# A nanobody interface with an iron-molybdenum cofactor biosynthesis domain

The starting design is a 122-residue nanobody that sits against a dinitrogenase iron-molybdenum cofactor biosynthesis domain-containing protein from Draconibacterium, with CDR3 along a target strand and CDR1 and CDR2 near the target's C-terminal end. All structures and effects on binding here are computed predictions, not measurements.

Target sequence: MKKVAIPIANKKISEYLCGCSHFAFYDMDTKNTTISKKEVIDFSNADEVRLWIKNNGITDLILHRIKKELIGIFTSEKINLFVGVPMVSAGQIIEAYRCGKLESDKKIITEITN

Starting nanobody: QVQLVESGGGSVQAGGSLRLSCAASGSIIIILDSGWYRQAPGKQRELVAAIKSSGSTYYADFVKGRFTISRDNAKNTVYLQMNSLKPEDTAVYYCKALIAEGRPQILLNYYWGQGTQVTVSS

Predicted complex (target, then binder):
Amino acid sequence: MKKVAIPIANKKISEYLCGCSHFAFYDMDTKNTTISKKEVIDFSNADEVRLWIKNNGITDLILHRIKKELIGIFTSEKINLFVGVPMVSAGQIIEAYRCGKLESDKKIITEITN
Amino acid sequence: QVQLVESGGGSVQAGGSLRLSCAASGSIIIILDSGWYRQAPGKQRELVAAIKSSGSTYYADFVKGRFTISRDNAKNTVYLQMNSLKPEDTAVYYCKALIAEGRPQILLNYYWGQGTQVTVSS
């Protein structure tokens, strides 16, 4: 089962995880979409992050940018972490994801670890 | 699938040298952060040396200038040159790397090698 989370700001994928206003969740089996309304997670707190993953059943996380210290938390929880994705609508992103053609900016990927 | 394979371990006498290699294989775009860890029997795994994607390096205090970490991006390989080896350096050495893999969908993931034994006799 795949459940994909995309952080949203201004109707597009958020530039940073911590700056999003909400999440769009896509259940790839049922094709259902769910919106996390105004809930804000303290992503600097590893326990809150792990609980958020568990409570929402997330398997995949699609991001533009991510703070380096969060990478280890998500990968330790077996989350498939996609990064460097263009700042476009969640619908465009999930369609590209389904087709295995989600593009990533290599420059952003190299910047994450500097 | 991405794999990290260590090599270059073995037995040496105190004062000797070894060069460890950690070769990454698979659908690799780039090795980002990487490092070497070691674990002696009955002890916790500990960081020995690390190298960031920028090239910046870190060494544990017990290294004291004896080890040098380096990376060859063309070969997707990380090295640990170990000089002036002491019996207390005896351990299994593991490499760990953050790797960007796949194309065009790029995943970030941490990988560990299976380890290579280093034994230093007096």

Numbering is sequential along each chain, and residues belong to the nanobody unless marked as the target's. In CDR3, Gln105 and Leu108 form backbone hydrogen bonds with target Leu102 and Leu81, respectively, while Tyr110 rests on target Ile71 and Gly72. In CDR1, Leu32 touches target Thr113 and Asp33 forms a salt bridge with target Lys68. Ser53 and Ser54 of CDR2 reach target Asn114.

Each mutant is built from and compared with the incumbent, the best design so far.

## CDR3 across the target's strands and helices

Is p.Gln105Tyr predicted to harm or help the complex?

Result: Harmful. Glutamine lies against target Phe82, Gly100 and Leu102 and hydrogen-bonds to the target backbone from Gly100 to Leu102. Tyrosine, perhaps too bulky for that spot, only grazes target Ser104. The CDR2 bonds to target Asn114 also disappear.

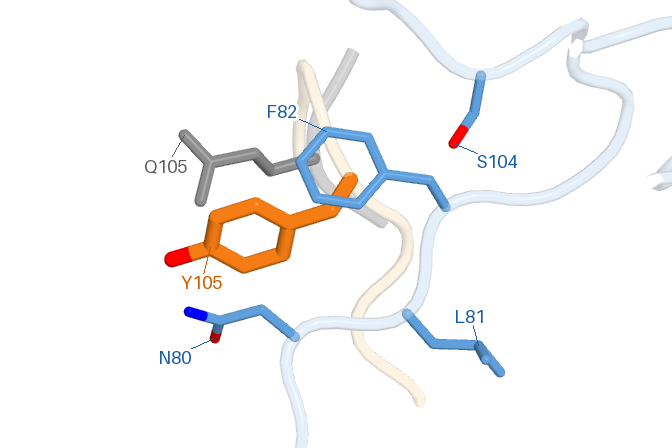
The p.Gln105Tyr site, with the old binder laid onto the new pose, shows the old side chain in gray, the new in orange, and target Asn80, Leu81, Phe82 and Ser104 in blue. In every panel, a dashed line is a polar contact in that particular model; the text goes by what most predictions agree on, which may be fewer bonds.

Is p.Ala100Met + p.Tyr110Arg a gain, a loss or neutral for predicted binding?

Result: A large loss. In the incumbent, Ala100 skims target Ile109 and Tyr110 covers target Ile71 and Gly72. The mutant cannot be placed reliably, so its contacts are unknown, and neither replacement can be blamed alone.

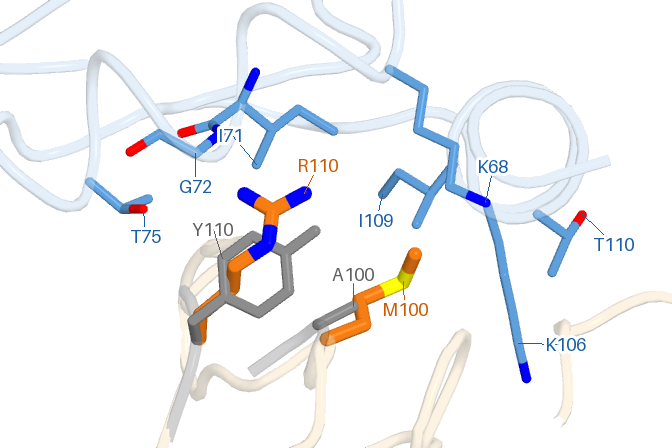
The p.Ala100Met + p.Tyr110Arg mutant is laid onto the earlier pose beside target Ile71, Gly72 and Ile109.

Would p.Gln105Pro tighten or loosen the modelled grip on the target?

Result: Tighten it, and this mutant becomes the incumbent. Proline trades glutamine's contacts for a backbone hydrogen bond to target Ser104. Ile106 now pairs with the backbone of target Val83, Leu107 reaches target Leu81, and Leu108 reaches target Ile71. Lys52 no longer sits near the like charge of target Lys68, although Ile29 and Ser54 lose contacts. Proline's restricted backbone may shape CDR3 to fit the target strand.

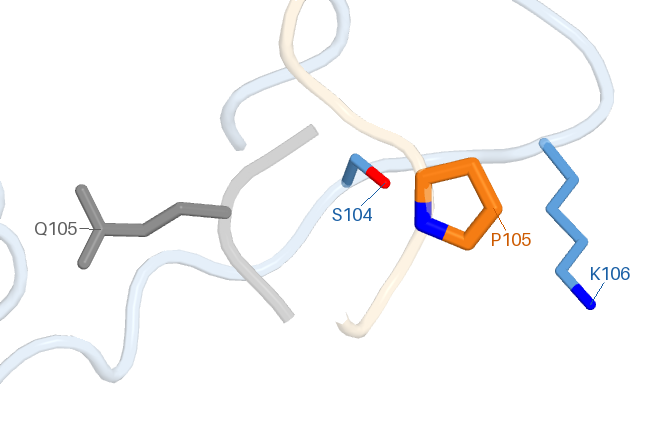
The p.Gln105Pro site appears with target Ser104 and Lys106, the old binder laid onto the new pose.

Is p.Ile106Pro expected to be harmful or helpful?

Result: Neither; roughly neutral, so the incumbent stays. Proline keeps isoleucine's contacts with target Leu102 and Ser104 and adds target Glu103, but gives up target Phe82. Lacking an amide hydrogen, it also loses the backbone bond to target Val83. The new packing may compensate.

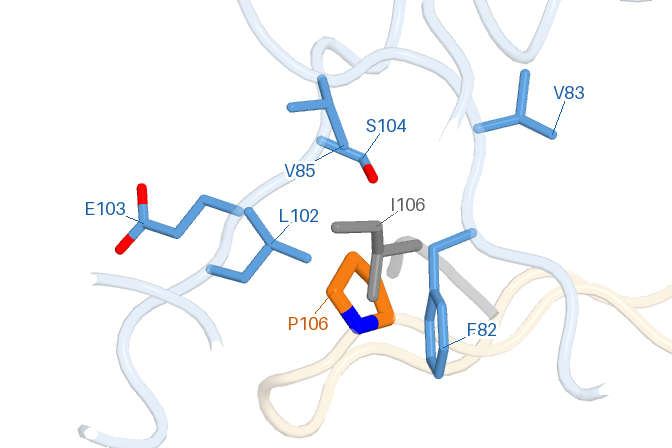
Target Phe82, Val83, Leu102, Glu103 and Ser104 surround p.Ile106Pro.

Does p.Tyr110Leu count as a gain, a loss or neutral for computed binding?

Result: A large loss. Leucine touches target Thr75 instead of target Ile71 and Gly72, Asn109 loses its contact with that threonine, and Lys52 again approaches target Lys68. A flat ring probably covers the helix surface exposed at glycine better than a branched side chain does.

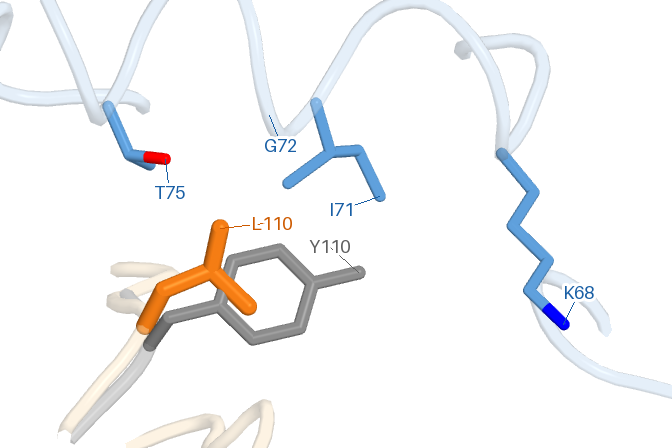
The p.Tyr110Leu replacement is shown with target Lys68, Ile71, Gly72 and Thr75.

## CDR1, CDR2 and the middle of the interface

Would p.Leu32Ser + p.Ser54His tighten or loosen the predicted grip?

Result: Loosen it greatly. The incumbent's Leu32 leans on target Ile109, while Ser54 hardly reaches target Asn114. No dependable arrangement emerges for the mutant, and the two effects cannot be separated.

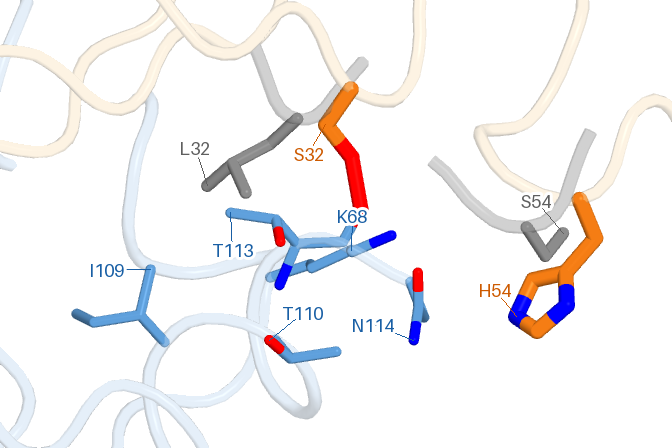
Target Ile109, Thr113 and Asn114 are drawn around p.Leu32Ser + p.Ser54His.

Is p.Leu32Asn harmful or helpful to the modelled complex?

Result: Very harmful. Changing this position alone leaves the nanobody's placement uncertain. Asparagine is close to leucine in size but polar, which suggests that the surface at target Ile109 needs a hydrophobic partner.

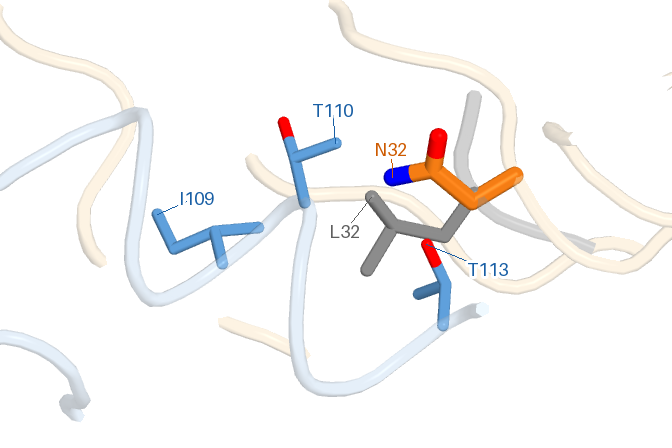
The p.Leu32Asn site is shown beside target Ile109, Thr110 and Thr113.

For predicted binding, is p.Leu108Ser a gain, a loss or neutral?

Result: A large loss. Leucine nestles against target Ile71 and Val83 while its backbone pairs with target Leu81. With serine, which is probably too small and polar for this patch, no convincing complex is predicted.

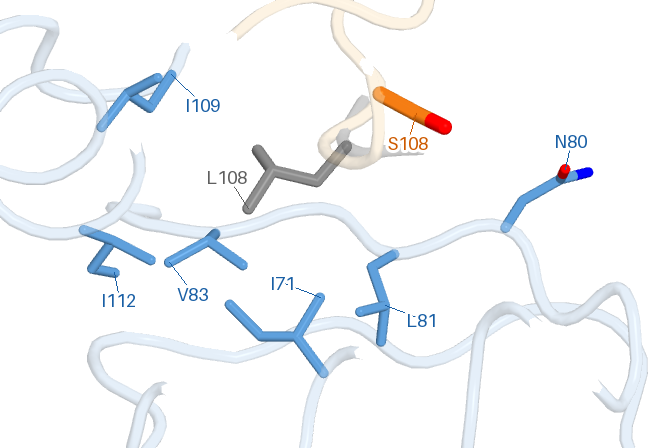
Target Ile71, Leu81, Val83, Ile109 and Ile112 frame p.Leu108Ser.

Would p.Asp33Asn be expected to tighten or loosen the hold on the target?

Result: Loosen it. Asparagine still touches target Thr113 but cannot form the salt bridge with target Lys68, and a regained bond from Ser54 to target Asn114 does not make up the difference. Since the shape hardly changes, the missing charge is the likely cause.

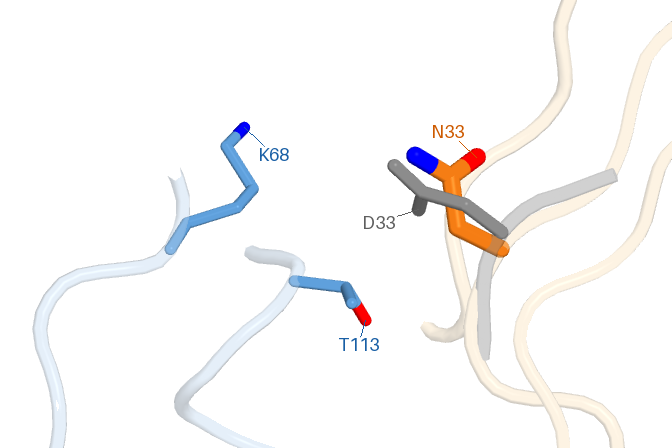
The p.Asp33Asn replacement appears with target Lys68 and Thr113.

Is p.Leu108Thr predicted to be harmful or helpful?

Result: Very harmful. Threonine preserves the backbone bond with target Leu81 but loses leucine's packing against target Ile71 and Val83. Backbone pairing here appears insufficient without a longer hydrophobic side chain.

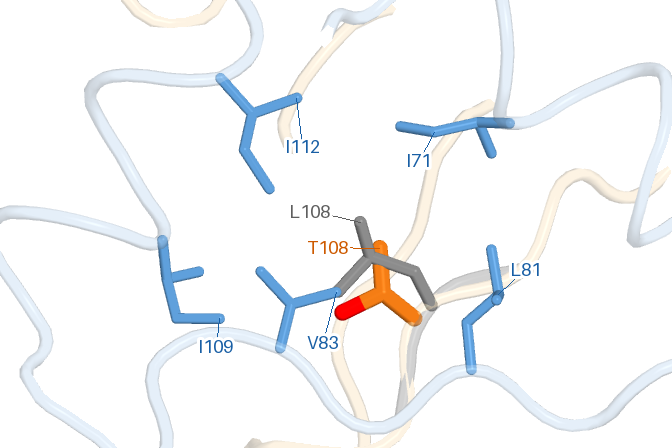
The p.Leu108Thr site is drawn among target Ile71, Leu81 and Val83.

## Along the CDR3 contact surface

Is p.Tyr110Glu a gain, a loss or neutral for modelled binding?

Result: Loss. Where tyrosine covers target Ile71 and Gly72, glutamate only brushes target Gly72 and Thr75, and Asn109 slips off that threonine. This again suggests a need for the ring, though the contacts do not explain why glutamate costs less than leucine.

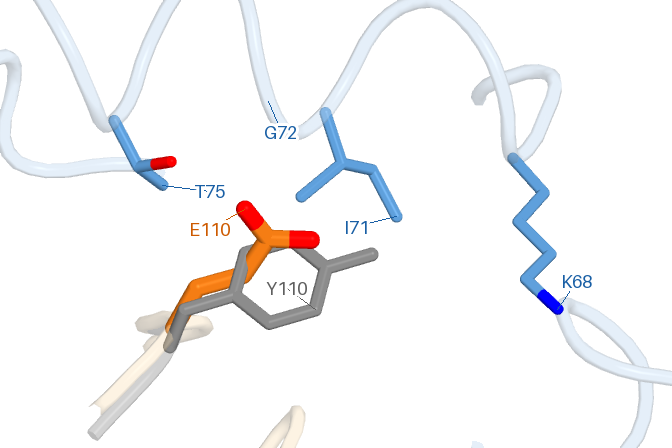
Target Lys68, Ile71, Gly72 and Thr75 accompany p.Tyr110Glu.

Would p.Ile106Leu tighten or loosen the computed grip?

Result: Neither, likely, and the incumbent stays. Leucine keeps the packing against target Phe82, Leu102 and Ser104 and the backbone bond with target Val83. The site seems indifferent to where the side chain branches.

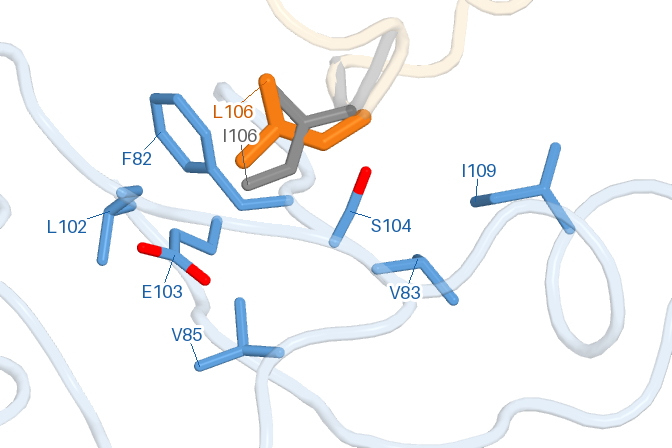
The p.Ile106Leu site is shown with target Phe82, Val83, Leu102 and Ser104.

Does p.Pro105Asp harm or help the predicted complex?

Result: It does great harm. Aspartate touches target Phe82 and bonds to the backbone of target Leu102, but proline's bond to target Ser104 goes, as does the pairing of Ile106 with target Val83. Losing that pairing is tolerated in p.Ile106Pro, so a looser loop or the added charge may matter more.

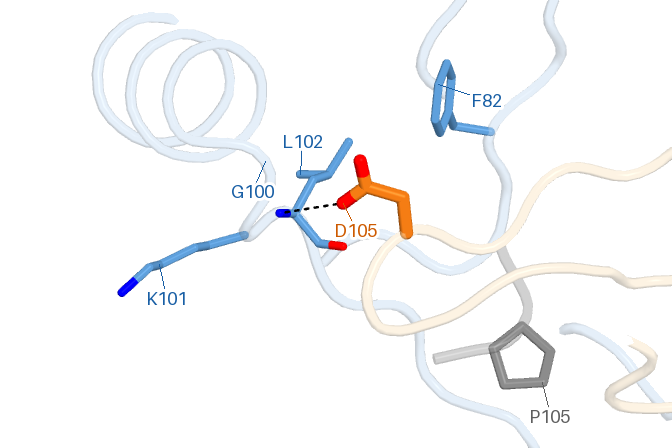
Target Phe82, Gly100, Lys101 and Leu102 flank p.Pro105Asp, with the old binder laid onto the new pose.

Should p.Ile106Val + p.Asn109Arg be labelled a gain, a loss or neutral for predicted binding?

Result: Gain, and both replacements enter the incumbent. Valine loses target Leu102 but retains target Phe82, Ser104 and the bond with target Val83. Arginine keeps asparagine's contact with target Thr75 and, being longer, also hydrogen-bonds to target Asn80. Tyr110 gains a backbone bond to target Thr75, while Leu108 leaves target Ile71. Arginine's reach is a plausible contributor, but this mutant isolates neither replacement.

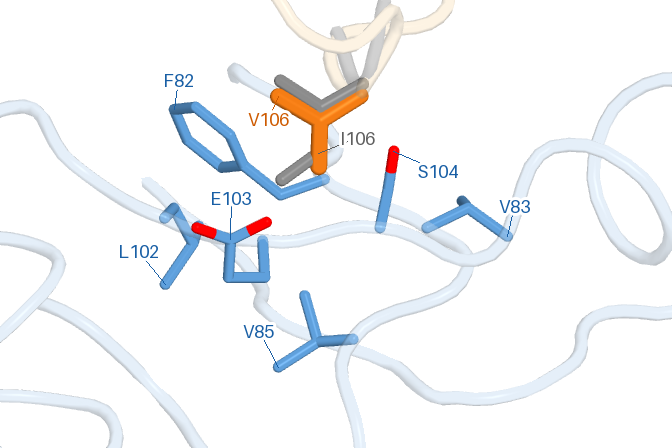
The p.Ile106Val replacement appears among target Phe82, Val83, Leu102 and Ser104.

Would p.Pro104Ile tighten or loosen the modelled hold?

Result: Loosen it. Proline contacts target Glu103 and Ser104, whereas isoleucine keeps only the glutamate. Leu32 loses target Thr110 and exchanges a backbone bond to target Thr113 for packing. A bulky hydrophobic group may be ill suited to this polar loop.

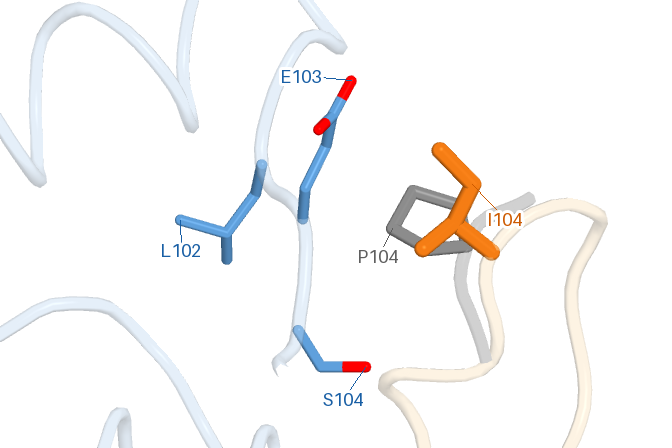
Target Leu102, Glu103 and Ser104 are drawn beside p.Pro104Ile.

Is p.Leu108Lys harmful or helpful to the computed complex?

Result: Very harmful. The incumbent's leucine sits against target Val83 and Ile109 and pairs with target Leu81, while the mutant finds no trustworthy position. Lysine would probably bury a charge among hydrophobic residues, consistent with the losses for polar serine and threonine.

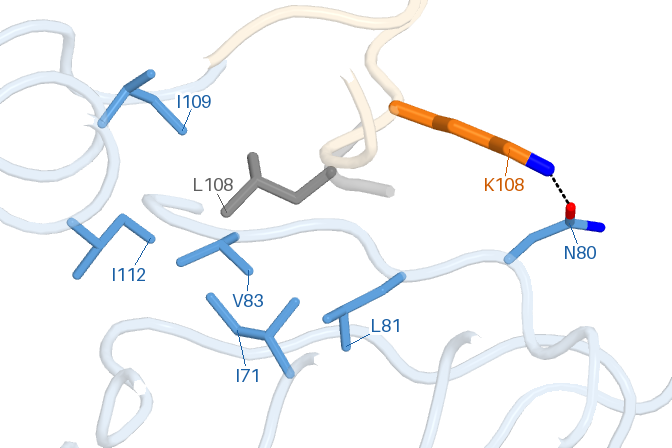
The p.Leu108Lys site is shown with target Ile71, Leu81, Val83 and Ile109.

Is p.Leu98Val + p.Val106Leu a gain, a loss or neutral for expected binding?

Result: A large loss. Residue 98 moves from target Ile71 to target Thr75, and residue 106 swaps target Ser104 for target Leu102. The nanobody shifts, and Leu32 loses its contacts with target Ile109, Thr110 and Thr113, though Ile30 and Leu108 gain packing. Leucine at 106 is tolerated in an earlier incumbent, so shortening Leu98 is the likelier cause, but it is not tested alone.

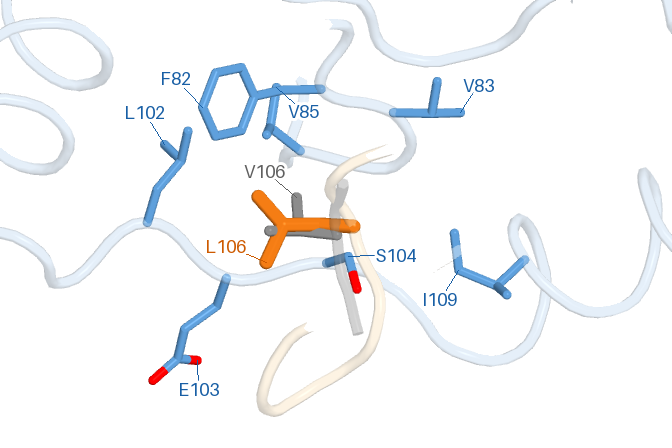
Target Phe82, Val83, Leu102 and Ser104 surround p.Val106Leu.

Would p.Pro104Ser tighten or loosen the predicted grip?

Result: Tighten it, making this mutant the incumbent. Serine replaces proline's packing against target Glu103 and Ser104 with a hydrogen bond to that glutamate. Arg103 gains a backbone bond with target Ser104 as Pro105 loses its own and meets target Phe82. A small polar residue may both suit the glutamate and let the loop settle.

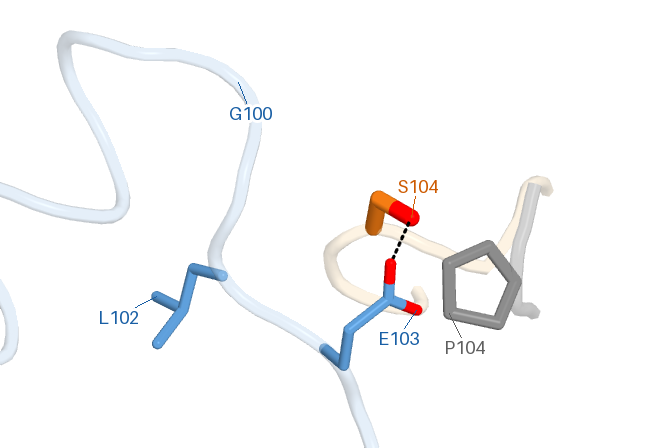
The p.Pro104Ser site appears with target Gly100, Leu102 and Glu103, the old binder laid onto the new pose.

Is p.Arg109Glu predicted to harm or help the complex?

Result: Very harmful. Glutamate loses arginine's bond to target Asn80 and scarcely meets target Thr75. Farther away, Leu32 leaves target Ile109, Arg103 loses its backbone bond, and the nanobody's Ser104 switches from target Glu103 to the backbone of target Leu102. Arginine's length, hydrogen-bond donors or charge could each explain the difference.

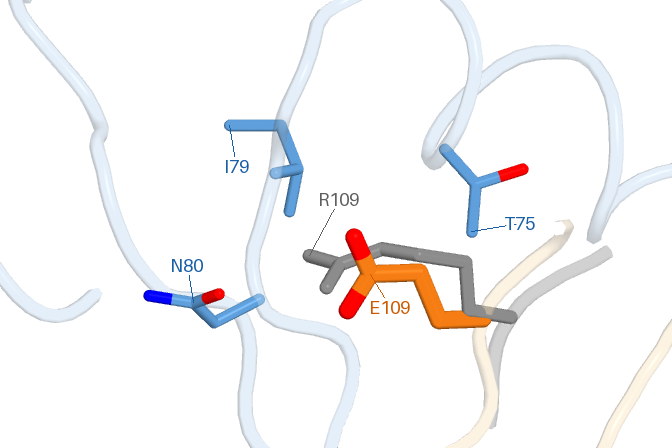
The p.Arg109Glu replacement is drawn with target Thr75, Ile79 and Asn80.

## The whole interface

The best design carries p.Pro104Ser + p.Gln105Pro + p.Ile106Val + p.Asn109Arg. Its interface is modelled with confidence, and its predicted binding is far better than that of the starting design.

Final nanobody: QVQLVESGGGSVQAGGSLRLSCAASGSIIIILDSGWYRQAPGKQRELVAAIKSSGSTYYADFVKGRFTISRDNAKNTVYLQMNSLKPEDTAVYYCKALIAEGRSPVLLRYYWGQGTQVTVSS

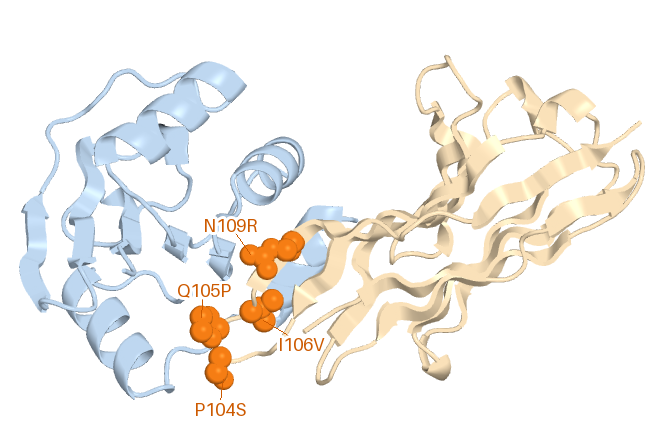
The final complex shows the target in pale blue and the nanobody in pale orange, with side chains that differ from the start as orange spheres.

The predictions favor a CDR3 that pairs its backbone with target Leu81 and Val83 and covers the hydrophobic surface alongside. That means leucine at 108 against target Val83, tyrosine at 110 over target Ile71 and Gly72, and probably leucine at 98. Around this core, they favor a small hydrogen-bond donor at 104 for target Glu103, proline at 105, and arginine at 109 reaching target Asn80. Position 106 is more forgiving among the nonpolar residues tried. In CDR1, they favor a hydrophobic residue at 32 against target Ile109 and a negative charge at 33 opposite target Lys68.

The choices to avoid, by these predictions, are polar side chains at 32 or 108, removal of the ring at 110 or the charge at 33, acidic residues at 105 or 109, and bulky replacements at 104 or 105.